Side-chain replacements in a nanobody against an archaeal RelE/ParE toxin

The starting design is a nanobody whose three CDR loops sit mainly against the helices of its target, an archaeal RelE/ParE family toxin from a type II toxin-antitoxin system. All structures are computed rather than measured, as is every verdict on whether binding improves, weakens or holds.

Target: MIFPIDLLRAARKELNKLDRKNAENILNHLAEIKLDPFRPRPGMNIDKVEGNRKPPAYRLRIGRLRIEYLVIEDEGKIVVFRIFMKKRSSDCR

Starting nanobody: QVQLVESGGGLVQAGGSLRLSCAASGSVGNIAQMGWYRQAPGKQRELVAAILSTGSIHYADSVKGRFTLSRDNAKNTVYLQMNSLKPEDTAVYYCNVFRIDEYWGQGTQVTVSS

Here is the predicted structure of the unmutated complex.
Amino acid sequence: MIFPIDLLRAARKELNKLDRKNAENILNHLAEIKLDPFRPRPGMNIDKVEGNRKPPAYRLRIGRLRIEYLVIEDEGKIVVFRIFMKKRSSDCR
Amino acid sequence: QVQLVESGGGLVQAGGSLRLSCAASGSVGNIAQMGWYRQAPGKQRELVAAILSTGSIHYADSVKGRFTLSRDNAKNTVYLQMNSLKPEDTAVYYCNVFRIDEYWGQGTQVTVSS
């Protein structure tokens, strides 16, 4: 069953800051998330975000880009709540 | 602001064929996914077939081998060729487009008589 995507305002703002090619790449990956938001597979590097969150959060990794989302099965939707660039190790000194 | 124009539904006998089309217009610069869902009376809307901008195509198990989704990128149009139709395929078929937001067609009735 494929759930529609709801991009929250903060995630939408981050998407709009990216150049066209990166934004299109993220949207193409989100289209793949709709097919199966849970299972990691070639080209779809999905992790379950650690913690006691209900419902659990998931993270899609695209290079340094991170897309975090919830799957809300009761409402039949996927909510993307955060898009960000992972810090380089040099940024953590 | 994507507009969807669906066509091709109707009444057909079991074992017959229909071809649905869905043309997207308006703000169509980056469509990540196009496809078809269907909803029979009293049932939840279910995926039938979807094509991603990458060219990947996905089908529901119930239609694999009988239905073929294809795309004309120049026209932002997808086609659903439905062969070997069964009464169980009777439903309203909805075109769907994902471009940042989800867009839905008005639906077209497909009725397969025995």

Numbering is sequential along each chain, not by an antibody scheme. In CDR3, Phe98 packs against the target's Ile5, Leu30, Ala31 and Lys34, while Asp101 and Glu102 form salt bridges with its Arg12 and Lys34. CDR1 and CDR2 cover the helical face from Glu24 to Leu35, and framework residues Tyr37 and Leu47 rest on the target's Ile2.

The first mutant is A32P in CDR1, where alanine packs against the target's Leu27. Following this replacement, the complex is predicted to be more stable, and it becomes the current lead. Proline keeps that contact, while the binder's Arg99 gains a salt bridge to the target's Glu24 and Asn30 loses its packing there. Proline may help by stiffening the loop in a suitable shape.

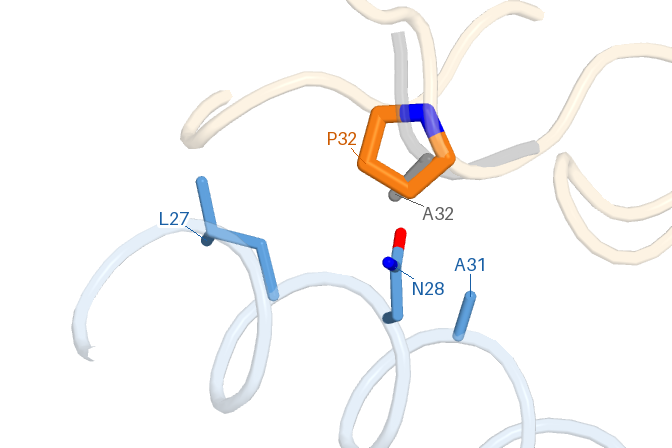
A32P near target Leu27, Asn28 and Ala31, with the old side chain gray, the new one orange and target residues blue. The close-ups each come from a single predicted structure, whose polar contacts are dashed; the description keeps to bonds found in a majority of the models.

H58N replaces a CDR2 histidine that lies against the target's Leu35. It is expected to leave affinity intact, and the lead is unchanged. Asparagine reaches the same leucine, so the ring seems dispensable.

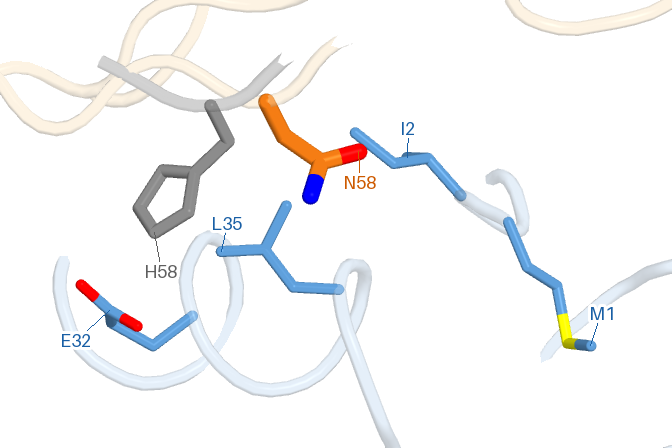
H58N with target Ile2, Glu32 and Leu35.

N96P alters the base of CDR3, where asparagine only grazes the target's Lys34. Computationally, this mutant binds far less favorably than the lead, and no reliable pose emerges. So faint a contact hardly explains that; more likely, proline distorts the backbone supporting the loop.

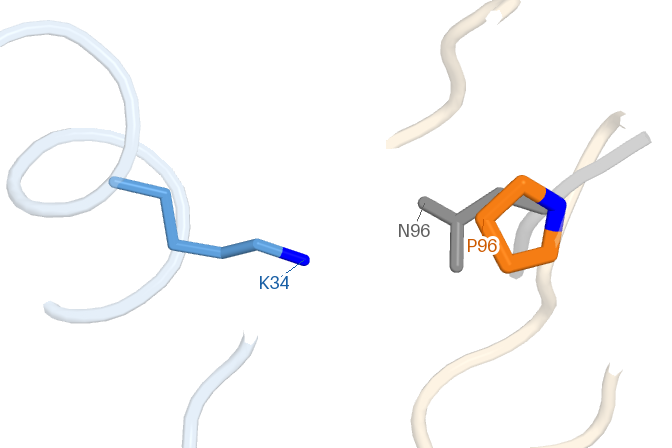
N96P laid onto the earlier pose, beside target Lys34.

Q33M/I100R changes CDR1's Gln33, which packs against and hydrogen-bonds to the target's Lys34, and CDR3's Ile100, which touches its Leu27. The modelled complex is more stable, and this pair joins Pro32 in the current lead. Met33 spreads across the target's Ile2, Ala31, Lys34 and Leu35, while Arg100 lies along Leu15 and Leu27 and hydrogen-bonds to Asn16. The binder's Leu52 also reaches Leu35, though the Arg99 salt bridge goes. Methionine plausibly suits the greasy patch, and arginine offers a hydrocarbon stem with a polar tip, but their contributions cannot be separated.

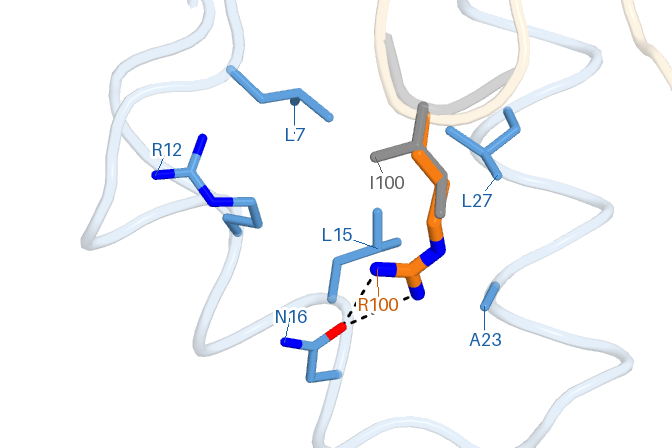
I100R with target Arg12, Leu15, Asn16 and Leu27.

N30Y replaces a CDR1 asparagine that, in the current lead, touches the target's Glu24 and hydrogen-bonds to its Asn28. It is expected to lower affinity. Yet tyrosine keeps both interactions and adds packing on Leu27 and Asn28, and the binder's Thr54 now touches Asn28 too. The contacts do not explain the loss, a reminder that touching more need not help.

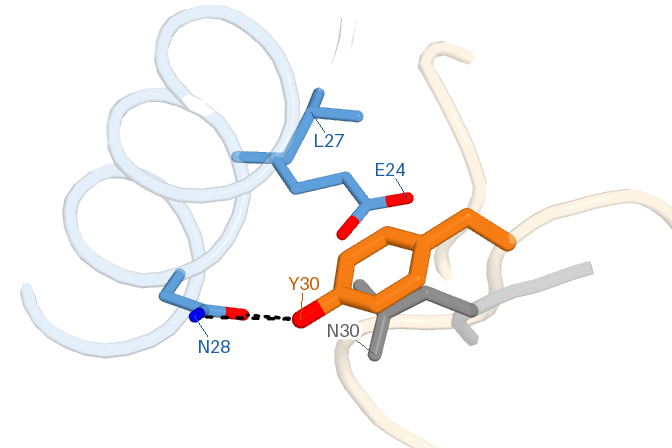
N30Y with target Glu24, Leu27 and Asn28.

T54S/H58N combines two CDR2 changes: Thr54 has no consistent target contact, and His58 rests on the target's Leu35. In the calculations, this mutant binds comparably to the lead and is not kept. Ser54 stays clear and Asn58 still meets Leu35, so little changes at the interface.

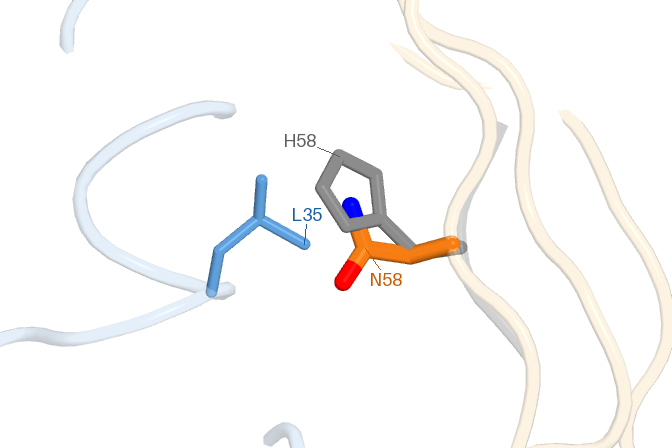
H58N, from the double mutant, beside target Leu35.

F98P removes the CDR3 ring that sits among the target's Ile5, Leu30, Ala31 and Lys34. The complex is predicted to be far less stable, with no trustworthy pose. Proline probably leaves this hydrophobic site unfilled and may also bend the loop.

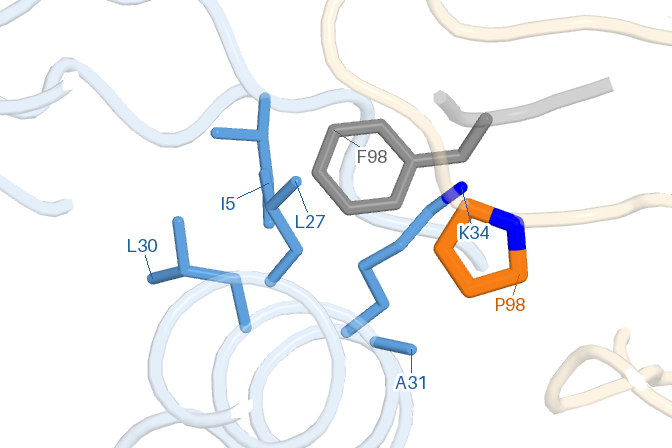
F98P with target Ile5, Leu30, Ala31 and Lys34.

P32T/R100K changes two binder residues that touch the target's Leu27, with Arg100 also reaching Leu15 and Asn16. The pair is expected to lower affinity sharply. Lysine reproduces arginine's contacts, but Thr32 moves from Leu27 to Asn28, and the binder's Asn30 loses its hydrogen bond. That points toward a disturbed CDR1, without clearing the lysine.

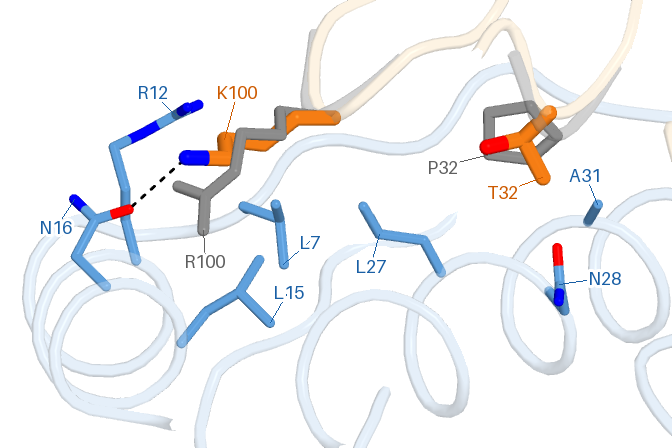
P32T/R100K with target Leu15, Asn16, Leu27 and Asn28.

H58R/F98I replaces the histidine on the target's Leu35 and the phenylalanine between its Ile5 and Ala31. Computed binding is far less favorable than the lead's, and the binder cannot be placed with confidence. Isoleucine may fill the site less well than a flat ring, though the arginine could also be responsible.

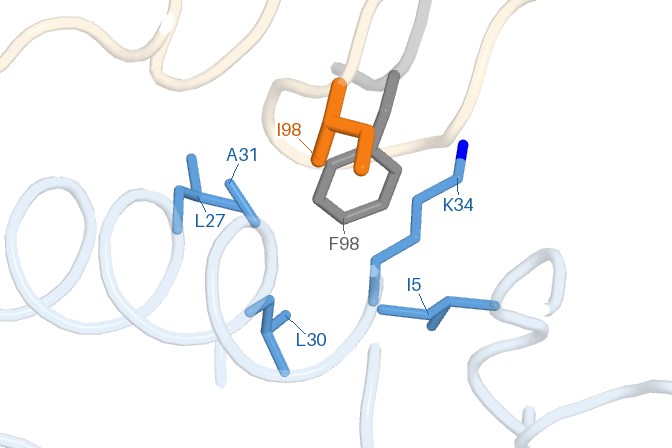
F98I, from the double mutant, with target Ile5, Leu30, Ala31 and Lys34.

H58D puts an acid in place of the histidine against the target's Leu35. The modelled complex is much less stable, although aspartate still touches that leucine. Since similarly sized asparagine is tolerated, charge is the likely cause: a carboxylate is costly to strip of water against a hydrophobic surface.

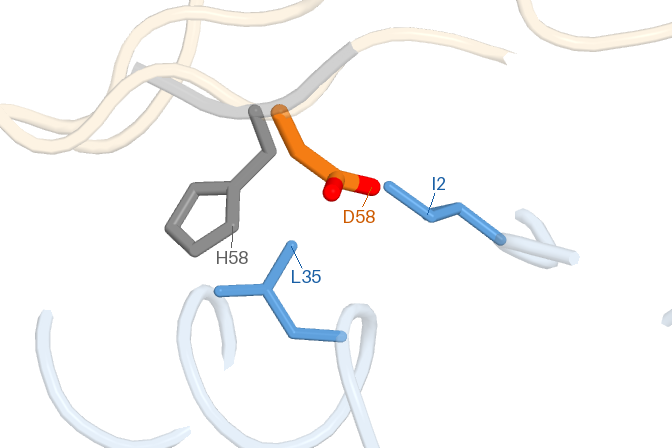
H58D with target Ile2 and Leu35.

H58Y/R100T changes the same histidine along with the arginine spanning the target's Leu15, Asn16 and Leu27. It is expected to lower affinity. Tyr58 keeps Leu35 and adds Ile2, whereas Thr100 only brushes Leu7, Arg12, Leu15 and Leu27 and makes no hydrogen bond to Asn16. Threonine looks too short, though neither replacement is tested alone.

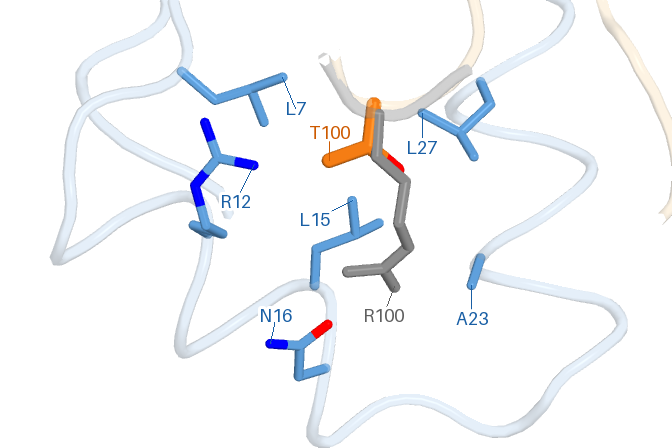
R100T, from the double mutant, with target Arg12, Leu15, Asn16 and Leu27.

H58N now comes by itself on the current lead, again replacing the ring on the target's Leu35. Predicted binding is comparable, so the lead stands. Asparagine maintains the contact, apparently as well as histidine does.

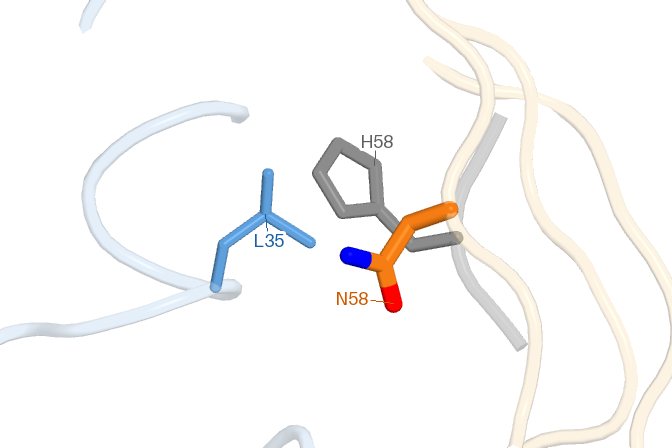
H58N beside target Leu35.

L52Y/S53E alters CDR2, where Leu52 packs against the target's Ala31, Glu32 and Leu35, and Ser53 hydrogen-bonds to its Asn28. The complex is computed to be far less stable and has no dependable pose. Both new side chains are larger and may crowd the helix, and the glutamate could be repelled by the target's Glu32.

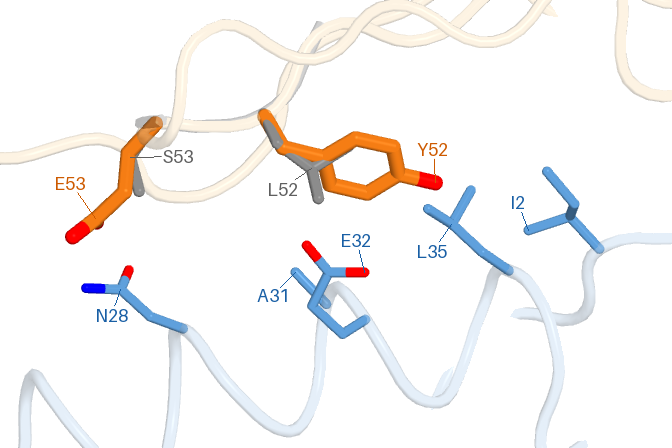
L52Y/S53E laid onto the earlier pose, with target Asn28, Ala31, Glu32 and Leu35.

P32T/M33V replaces the CDR1 proline on the target's Leu27 and the methionine covering its Ile2, Ala31, Lys34 and Leu35. This is expected to reduce affinity. Valine reaches only Ala31 and Lys34, and the binder's Phe98 loses Ala31. Once again Thr32 shifts to Asn28 and the Asn30 hydrogen bond disappears. Both shorter reach and an altered loop could contribute.

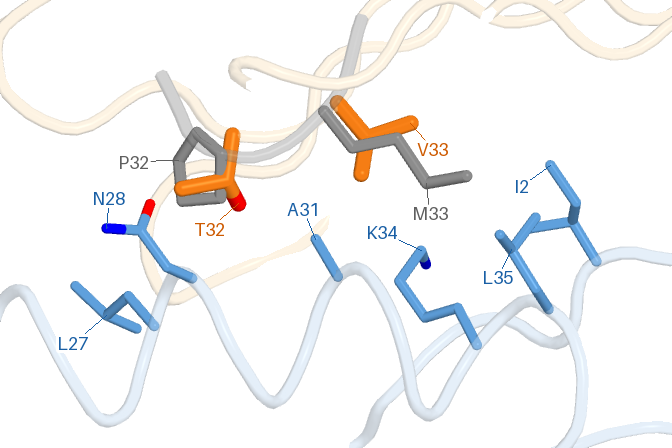
P32T/M33V with target Ile2, Leu27, Asn28, Ala31, Lys34 and Leu35.

H58N/N96H replaces the histidine on the target's Leu35 and the CDR3 asparagine, which has no steady contact in the current lead. Computationally, this mutant binds more favorably and becomes the lead. Asn58 keeps Leu35, His96 just skims Lys34, and the binder's Leu52 loses Ala31. Because H58N alone makes little difference, the gain probably comes from His96 or the combination, but the contacts do not show why.

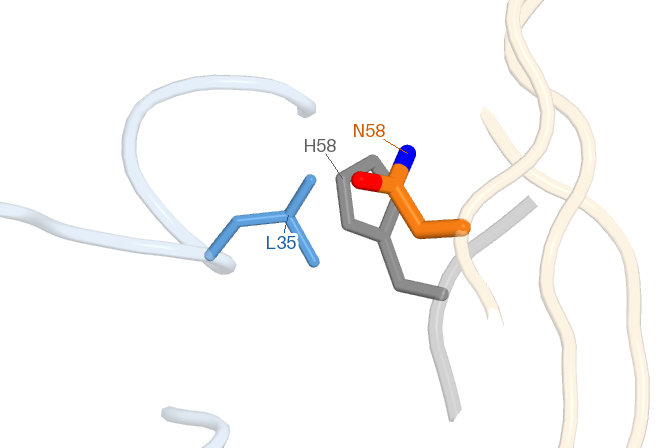
H58N, from the double mutant, beside target Leu35.

F98K substitutes lysine for the ring packed against the target's Ile5, Leu30, Ala31 and Lys34. The predicted complex is far less stable, and no convincing pose is found. A positive charge is probably unwelcome in a hydrophobic site bordered by another lysine.

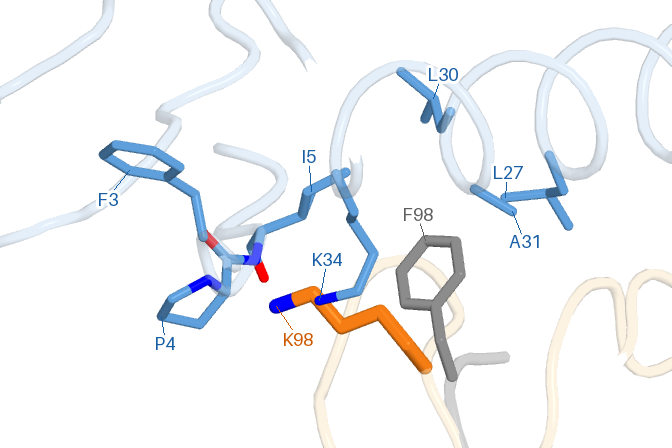
F98K laid onto the earlier pose, with target Ile5, Leu30, Ala31 and Lys34.

The best design overall carries A32P/Q33M/H58N/N96H/I100R. It is predicted to bind far better than the starting nanobody, and its modelled interface is a confident one.

Final nanobody: QVQLVESGGGLVQAGGSLRLSCAASGSVGNIPMMGWYRQAPGKQRELVAAILSTGSINYADSVKGRFTLSRDNAKNTVYLQMNSLKPEDTAVYYCHVFRRDEYWGQGTQVTVSS

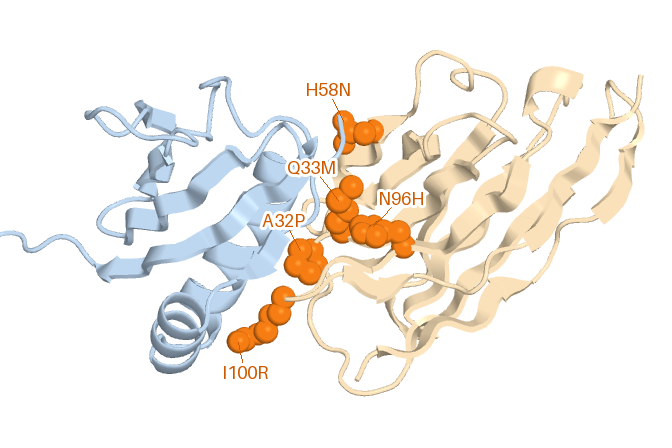
The final complex, with the target pale blue, the binder pale orange and side chains that differ from the start as orange spheres.

For this target, the predictions favor a hydrophobic center with polar partners around it. Binder position 98 wants its phenylalanine against the target's Ile5, Leu30, Ala31 and Lys34, since every mutant without it fares far worse. Proline at 32 suits the target's Leu27. Long side chains are favored at 33 and 100, although only tested in pairs: methionine over Ala31, Lys34 and Leu35, and arginine across Leu15 and Leu27 to Asn16.

Around that center, the favored design keeps the binder's Asn30 and Ser53 for hydrogen bonds to the target's Asn28, Leu52 against its helix, and the untested Asp101 and Glu102 for salt bridges to Arg12 and Lys34. Position 58 accepts histidine or asparagine, and histidine at 96 is favored alongside Asn58. The predictions argue against proline at 96 or 98, lysine at 98, aspartate at 58, tyrosine at 30, and enlarging 52 and 53 together.